# Changing a nanobody against pullulanase

The target is pullulanase from Bacillales, possibly a single domain of the enzyme.

Target sequence: MLAISSYTVEQIRDPFGIIAGNRYEFMINLEIPEEDELYSENGVSVRAVVKEADGEVSIVTYDVMETTTQRILEFDLEDDEEEELAAFCKEHLPEG

Starting nanobody, numbered sequentially rather than by an antibody scheme: QVQLVESGGGLVQPGGSLRLSCAASGFTFSEADFAWFRQAPGKEREGVSWLNSEGTYITYVDSVKDRFTISRHNANNTVYLQMNMLKPEDTAIYYCAAQGLVLHGGPYLYQIYWGQGTQVTVSS

Predicted starting complex, target first:
Amino acid sequence: MLAISSYTVEQIRDPFGIIAGNRYEFMINLEIPEEDELYSENGVSVRAVVKEADGEVSIVTYDVMETTTQRILEFDLEDDEEEELAAFCKEHLPEG
Amino acid sequence: QVQLVESGGGLVQPGGSLRLSCAASGFTFSEADFAWFRQAPGKEREGVSWLNSEGTYITYVDSVKDRFTISRHNANNTVYLQMNMLKPEDTAIYYCAAQGLVLHGGPYLYQIYWGQGTQVTVSS
């Protein structure tokens, strides 16, 4: 389960104007317990690019990174964490 | 580094066929959207065909419908444009274009990236 402390979101423009969906970039700050292998003194964030079509949201790509340094952590989310990330992004899409 | 390399252009008689290829590298091919554009002498560049990353949206400009077919082949990171029943009006430089690039170990790029183009000439 991801503990999300804060986030930002921006809509990514679709230069082709393809009607199949919209894309958004989320920067999501996490609260990570010190005992977790993901823990960092510099904070942990997920940068996620998601696409939305007909109310469905899926993740195009994500990076787990240190918040203050933006250093990419070579760490993959578990399947249930990816599902949780997608659900969070779906719930927090900006109003059109 | 991102590269889009077109090939397959040439001189063809009216009614003939050509297949254009666009070899892509430097990004995750399967997540990108692709398009073909063309620019005839003295005209603005126009869209010809579009293909989204999921393969669920394919469209064509009206003037090429039923004659041109766009496809993607993930195994060789290549997008094709099959052009049949070619007309003199199809004469142009054809450009491969891509958007929504997921770079390996890098940022997501949302701007349009263009190839250098390949000449198609339809003439008697």

All structures and binding outcomes here are predictions from computed interfaces, not measurements.

## Trial 1: P107R

The P107R variant looks, in the prediction, like a much better binder than the starting design. The binder's Pro107, in CDR3, only grazes target Arg47, whereas Arg107 lies against target Glu25 and forms a salt bridge with it.

The binder also shifts. Its Leu101 meets target Val49, and its Leu103 and Tyr108 meet target Arg47. In exchange, its Asp33 and Tyr108 lose their bonds to target Arg23, and Tyr108 leaves target Ile12. The gain probably reflects both the new charge pair and this reseating. The variant becomes the reference, the design on which further changes are made.

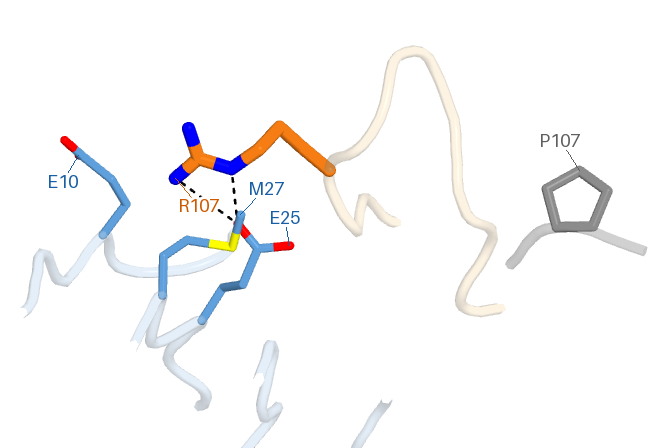
P107R near target Glu10, Glu25 and Met27, with the old binder laid onto the new pose, the old side chain gray, the new one orange and target residues blue. Throughout, dashed lines are the polar contacts of just the one model drawn; the text counts only contacts that most of the models share.

## Trial 2: R107F

R107F is predicted to impair binding severely. Phenylalanine is large but uncharged, so it cannot replace the salt bridge between binder Arg107 and target Glu25. The variant has no reliable placement on the target, which suggests that bulk alone is not enough here. Arg107 stays.

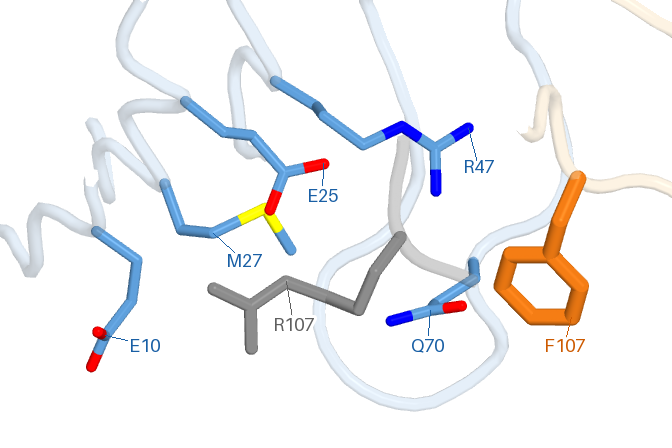
R107F laid onto the reference pose, near target Glu10, Glu25, Met27, Arg47 and Gln70.

## Trial 3: L101M, R107K and I112L

After L101M, R107K and I112L, the binder is expected to bind far more loosely. In the reference, these CDR3 residues touch different spots on the target: Leu101 meets Val49, Arg107 pairs with Glu25, and Ile112 rests on Pro15 and Phe16. Each change preserves chemical class while altering shape, yet no dependable complex emerges. The loss cannot be assigned to any one of them, and none is kept.

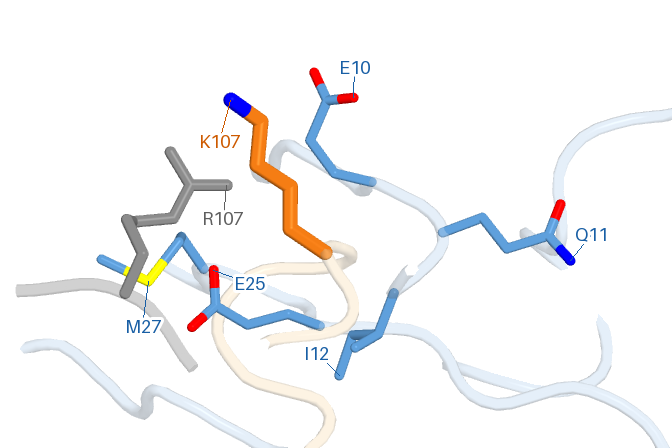
R107K laid onto the reference pose, near target Glu10, Gln11, Ile12, Glu25 and Met27.

## Trial 4: W50Y, R107K and Y108T

The variant with W50Y, R107K and Y108T looks like a much worse binder in the prediction. The binder's Trp50, in CDR2, covers target Phe16 and Ile18. Its Tyr108 lies against target Arg47, Val49 and Thr61, hydrogen-bonds to Asp63, and bonds to Glu25 through its backbone.

Both replacements are smaller, and lysine at 107 lacks arginine's broad guanidinium group. The variant cannot be placed with confidence and is dropped. R107K has now appeared in two weakened variants, but never alone, so its own effect is unknown.

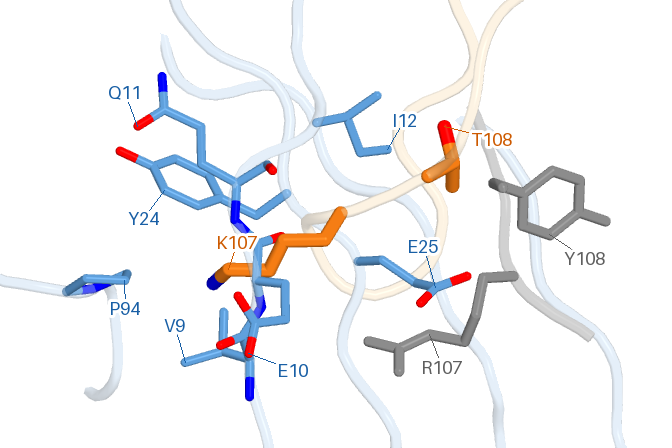
Y108T and R107K laid onto the reference pose, near target residues including Glu10, Ile12, Tyr24 and Glu25.

## Trial 5: Y108A

Y108A appears to weaken predicted binding greatly. Binder Ala108 keeps the backbone hydrogen bond to target Glu25 but loses the tyrosine's contacts with Arg47, Val49, Thr61 and Asp63. Elsewhere, binder Asp33 comes close to the like-charged target Asp14. This single change suggests that the backbone bond is insufficient and that the ring and its hydroxyl supply much of the grip. Tyr108 stays.

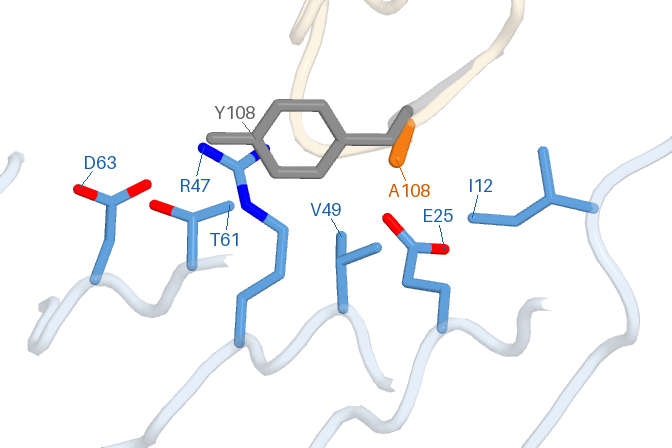
Y108A with target Ile12, Glu25, Arg47, Val49, Thr61 and Asp63.

## Trial 6: D33P, F34M and Y57R

After D33P, F34M and Y57R, the binder is predicted to bind tighter. In CDR1, Asp33 touches target Phe16 and Ile18, while Pro33 touches Ile18 and Ile19. Position 34 remains marginal, with methionine only brushing target Phe16. In CDR2, Arg57 keeps the tyrosine's contact with target Ile18 and extends to Ala20. Binder Gln99 also gains contact with target Pro15.

Removing a carboxylate from beside a hydrophobic loop plausibly helps, as may arginine's reach, but their contributions cannot be separated. All three changes enter the reference.

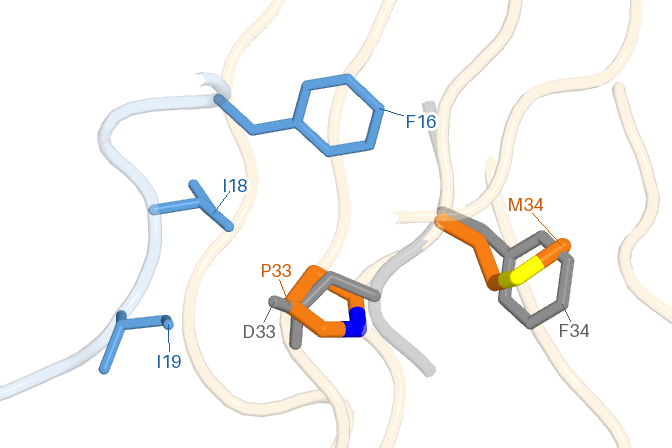
D33P and F34M with target Phe16, Ile18 and Ile19.

## Trial 7: M34W, L103R and G106D

The variant with M34W, L103R and G106D looks like a far poorer binder than the reference, and its computed placement is unreliable. In the reference, binder Met34 skims target Phe16, Leu103 leans on target Arg47, and the Gly106 backbone hydrogen-bonds to that same arginine.

Arg103 could repel Arg47, aspartate could restrict a turn that glycine allows, and tryptophan could crowd position 34. Any of these may contribute, and the set is discarded.

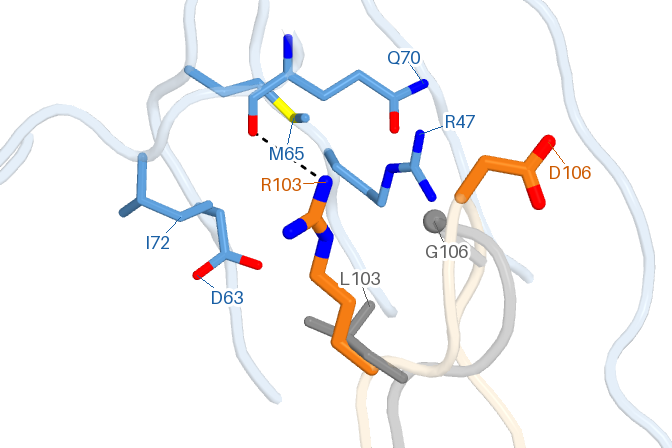
L103R and G106D with target Arg47, Asp63, Met65, Gln70 and Ile72.

## Trial 8: E54W

E54W is predicted to impair binding sharply. The binder's Glu54, in CDR2, makes only glancing contact with target Lys51, and Trp54 finds no lasting partner. So small a difference in contacts does not explain so large a loss. Removing the negative charge or exposing a bulky ring might be responsible. Glu54 stays.

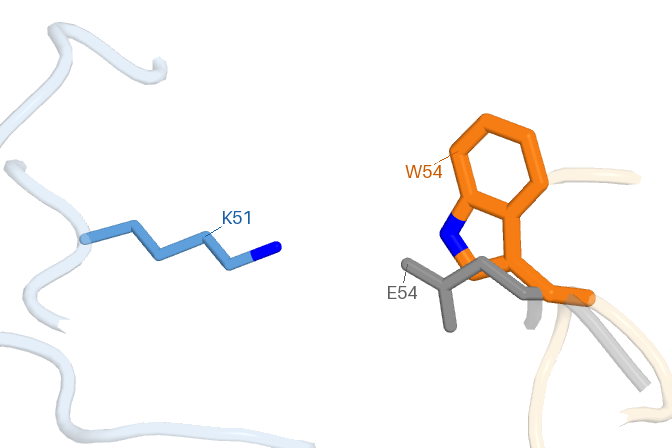
E54W with target Lys51.

## Trial 9: G105H

After G105H, the binder likely binds tighter, according to the prediction. Neither glycine nor histidine at this CDR3 position makes persistent contact with the target, so contacts do not account for the gain. Replacing a flexible glycine might steady the loop that carries Arg107 and Tyr108, but this is conjecture. His105 joins the reference.

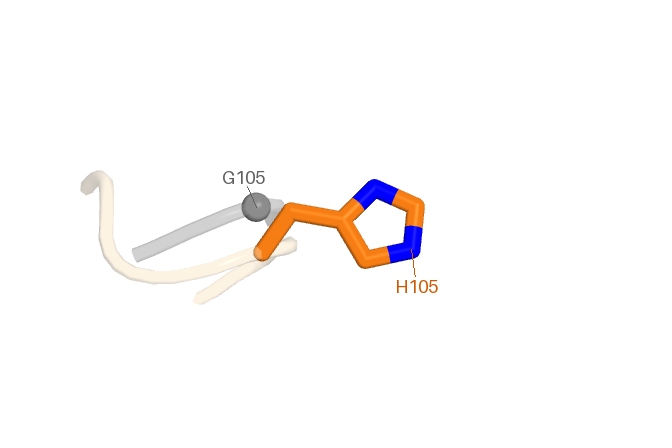
G105H, with no target residue near enough to be drawn.

## Trial 10: R57I

The R57I variant looks like a much weaker binder than the reference in the prediction. In the current reference, binder Arg57 runs along target Ile18, Ile19 and Ala20 and hydrogen-bonds to the Ile19 backbone. Ile57 still touches Ile18 and Ala20 but loses Ile19 altogether. Although these target side chains are hydrophobic, the site seems to favor a long residue that can also donate a hydrogen bond to the main chain. Arg57 stays.

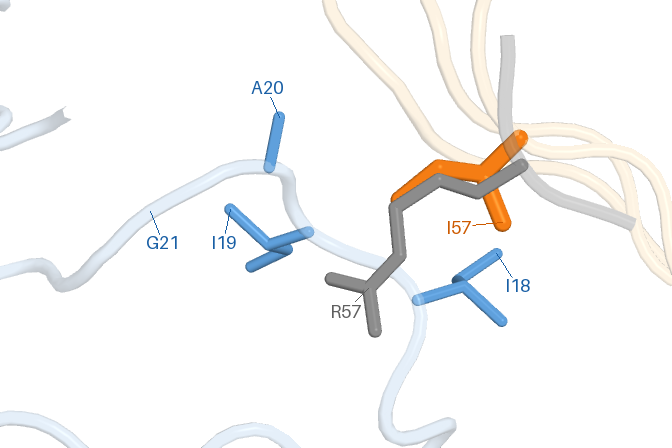
R57I with target Ile18, Ile19, Ala20 and Gly21.

## Trial 11: P33I, T59V and L101M

Together, P33I, T59V and L101M appear to reduce predicted binding greatly. In the reference, binder Pro33 sits against target Ile18 and Ile19, Thr59 in CDR2 grazes target Ile18, and Leu101 meets target Val49. All the replacements are nonpolar, yet the variant settles into no trustworthy pose. Shape may matter more than hydrophobicity, although no single change can be blamed. The reference is unchanged.

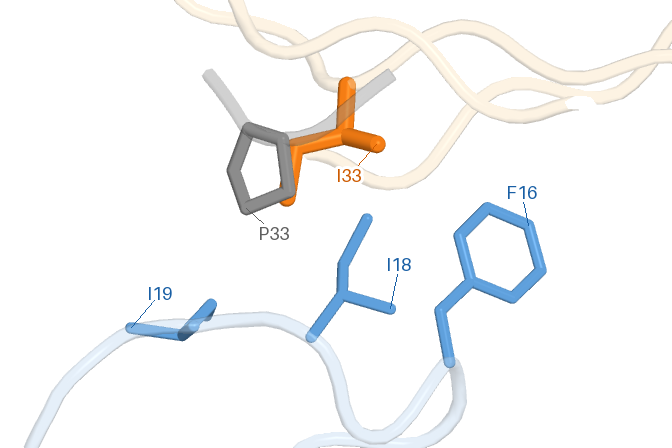
P33I with target Phe16, Ile18 and Ile19.

## Trial 12: P33N, W50N and I112W

After P33N, W50N and I112W, the binder is expected to bind far more weakly. The original residues all face the target's hydrophobic loop: Pro33 at Ile18 and Ile19, Trp50 at Phe16 and Ile18, and Ile112 at Pro15 and Phe16. The asparagines would put polar amides against this surface, while Trp112 may be too large for its space. No credible complex is available to distinguish these explanations, and the changes are dropped.

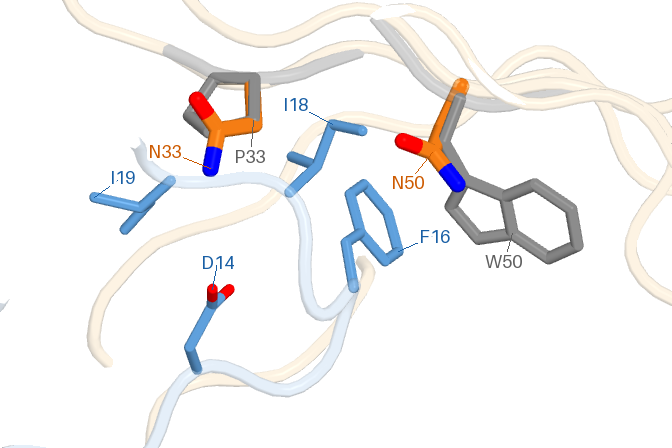
P33N and W50N laid onto the reference pose, near target Asp14, Phe16, Ile18 and Ile19.

## Trial 13: E54D

The E54D variant looks like neither a better nor a worse binder in the prediction. Binder Glu54 now just brushes target Arg23, and the shorter aspartate has no consistent contact. Since both Asp54 and Trp54 lose touch with the target, the earlier penalty more likely comes from tryptophan's bulk or lack of charge than from a missing contact. The reference keeps Glu54.

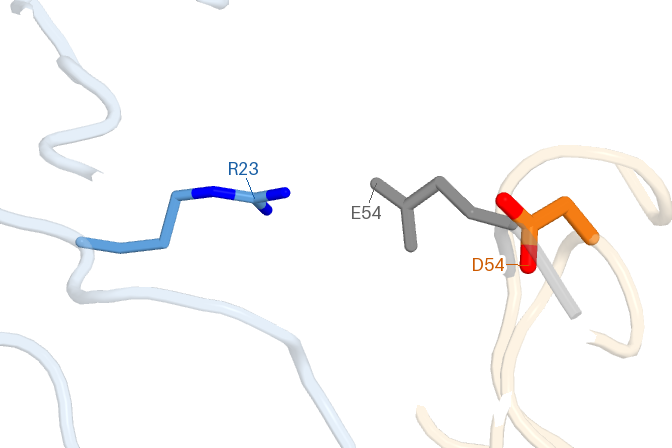
E54D with target Arg23.

## Trial 14: L109I

L109I appears to have essentially no effect on predicted binding. Leucine and isoleucine at this CDR3 position both make only light contact with target Ile12. A side chain so little engaged can apparently change its branching without cost. The reference keeps Leu109.

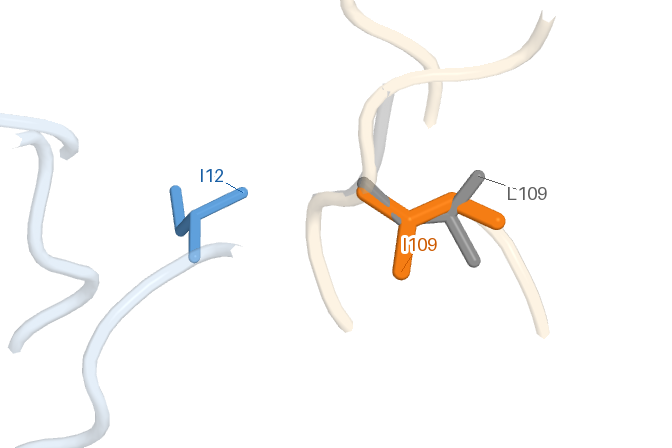
L109I with target Ile12.

## Trial 15: N52D, R57K and Y108R

After N52D, R57K and Y108R, the binder is predicted to bind much more loosely, and its position on the target is uncertain. The binder's Asn52, in CDR2, touches target Ile18, where aspartate would set a charge against a nonpolar side chain. Lys57 may not reproduce arginine's bond to the target Ile19 backbone. Arg108 could in principle pair with target Glu25 or Asp63, but it gives up the aromatic ring and brings positive charge near target Arg47. These effects cannot be disentangled, and none of the changes is kept.

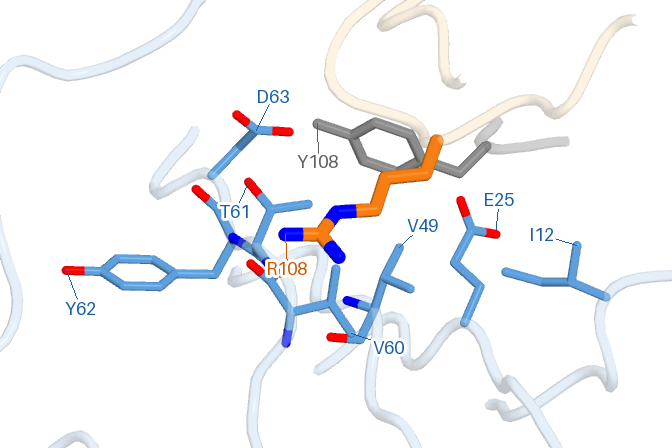
Y108R laid onto the reference pose, near target residues including Glu25, Val49, Thr61 and Asp63.

## Trial 16: Y110K

The Y110K variant looks like a far worse binder than the reference in the prediction. The binder's Tyr110, in CDR3, spans target Ile12, Pro15, Ile19 and Arg23. Lysine offers less surface to the nonpolar residues and could repel Arg23, which may be why no convincing pose is found. Tyr110 stays.

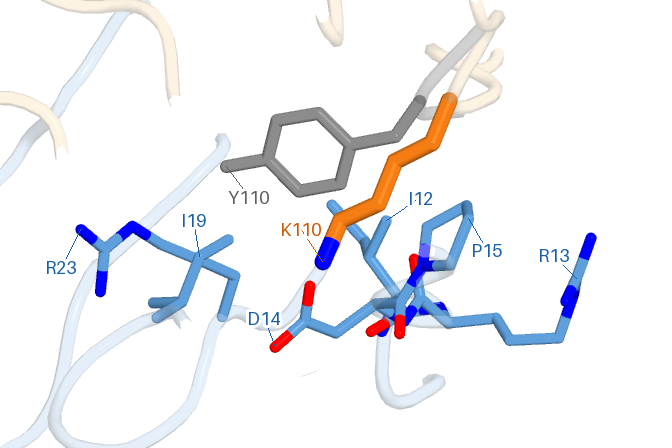
Y110K laid onto the reference pose, near target Ile12, Arg13, Asp14, Pro15, Ile19 and Arg23.

## The resulting design

The best design overall comes from trial 9 and carries D33P, F34M, Y57R, G105H and P107R. Its interface is modeled with confidence, and it is predicted to bind far better than the starting nanobody.

Final sequence: QVQLVESGGGLVQPGGSLRLSCAASGFTFSEAPMAWFRQAPGKEREGVSWLNSEGTRITYVDSVKDRFTISRHNANNTVYLQMNMLKPEDTAIYYCAAQGLVLHHGRYLYQIYWGQGTQVTVSS

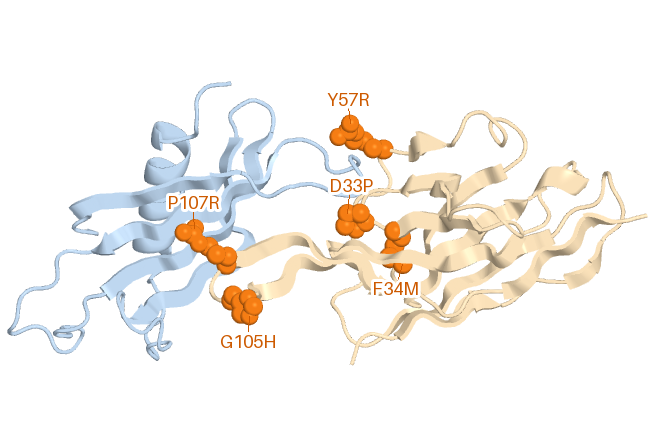
The whole final complex, with the target pale blue, the binder pale orange and the side chains that differ from the start as orange spheres.

## What this target wants from a binder

The predictions favor a binder that engages two neighboring surfaces. One is the target loop from Ile12 to Ala20, which calls mainly for nonpolar cover. The binder's Ala35, Phe37, Trp50 and Ile112 surround target Phe16, while Pro33 and Asn52 meet Ile18. Binder Gln99 hydrogen-bonds to target Asp14 and the Phe16 backbone. Single changes support an aromatic residue at binder position 110 and a long hydrogen-bond donor, arginine, at 57.

The other surface is formed by target strands bearing Glu25, Arg47, Val49, Thr61 and Asp63. Here the predictions favor arginine at binder position 107 to pair with Glu25, and tyrosine at 108 to lie across the strands and bond to Asp63. The binder's Leu101, Leu103 and Gly106 complete this contact, although none is tested alone. Away from close contact, histidine is favored over glycine at 105 for unclear reasons, position 54 accepts either acidic residue, and 109 accepts leucine or isoleucine.

The predictions argue against removing the charge at 107, trimming the ring at 108, putting lysine at 110, shortening 57 to isoleucine, or placing tryptophan at 54. They also caution against altering several close contacts at once, since even chemically conservative combinations can cost the binder its modeled pose.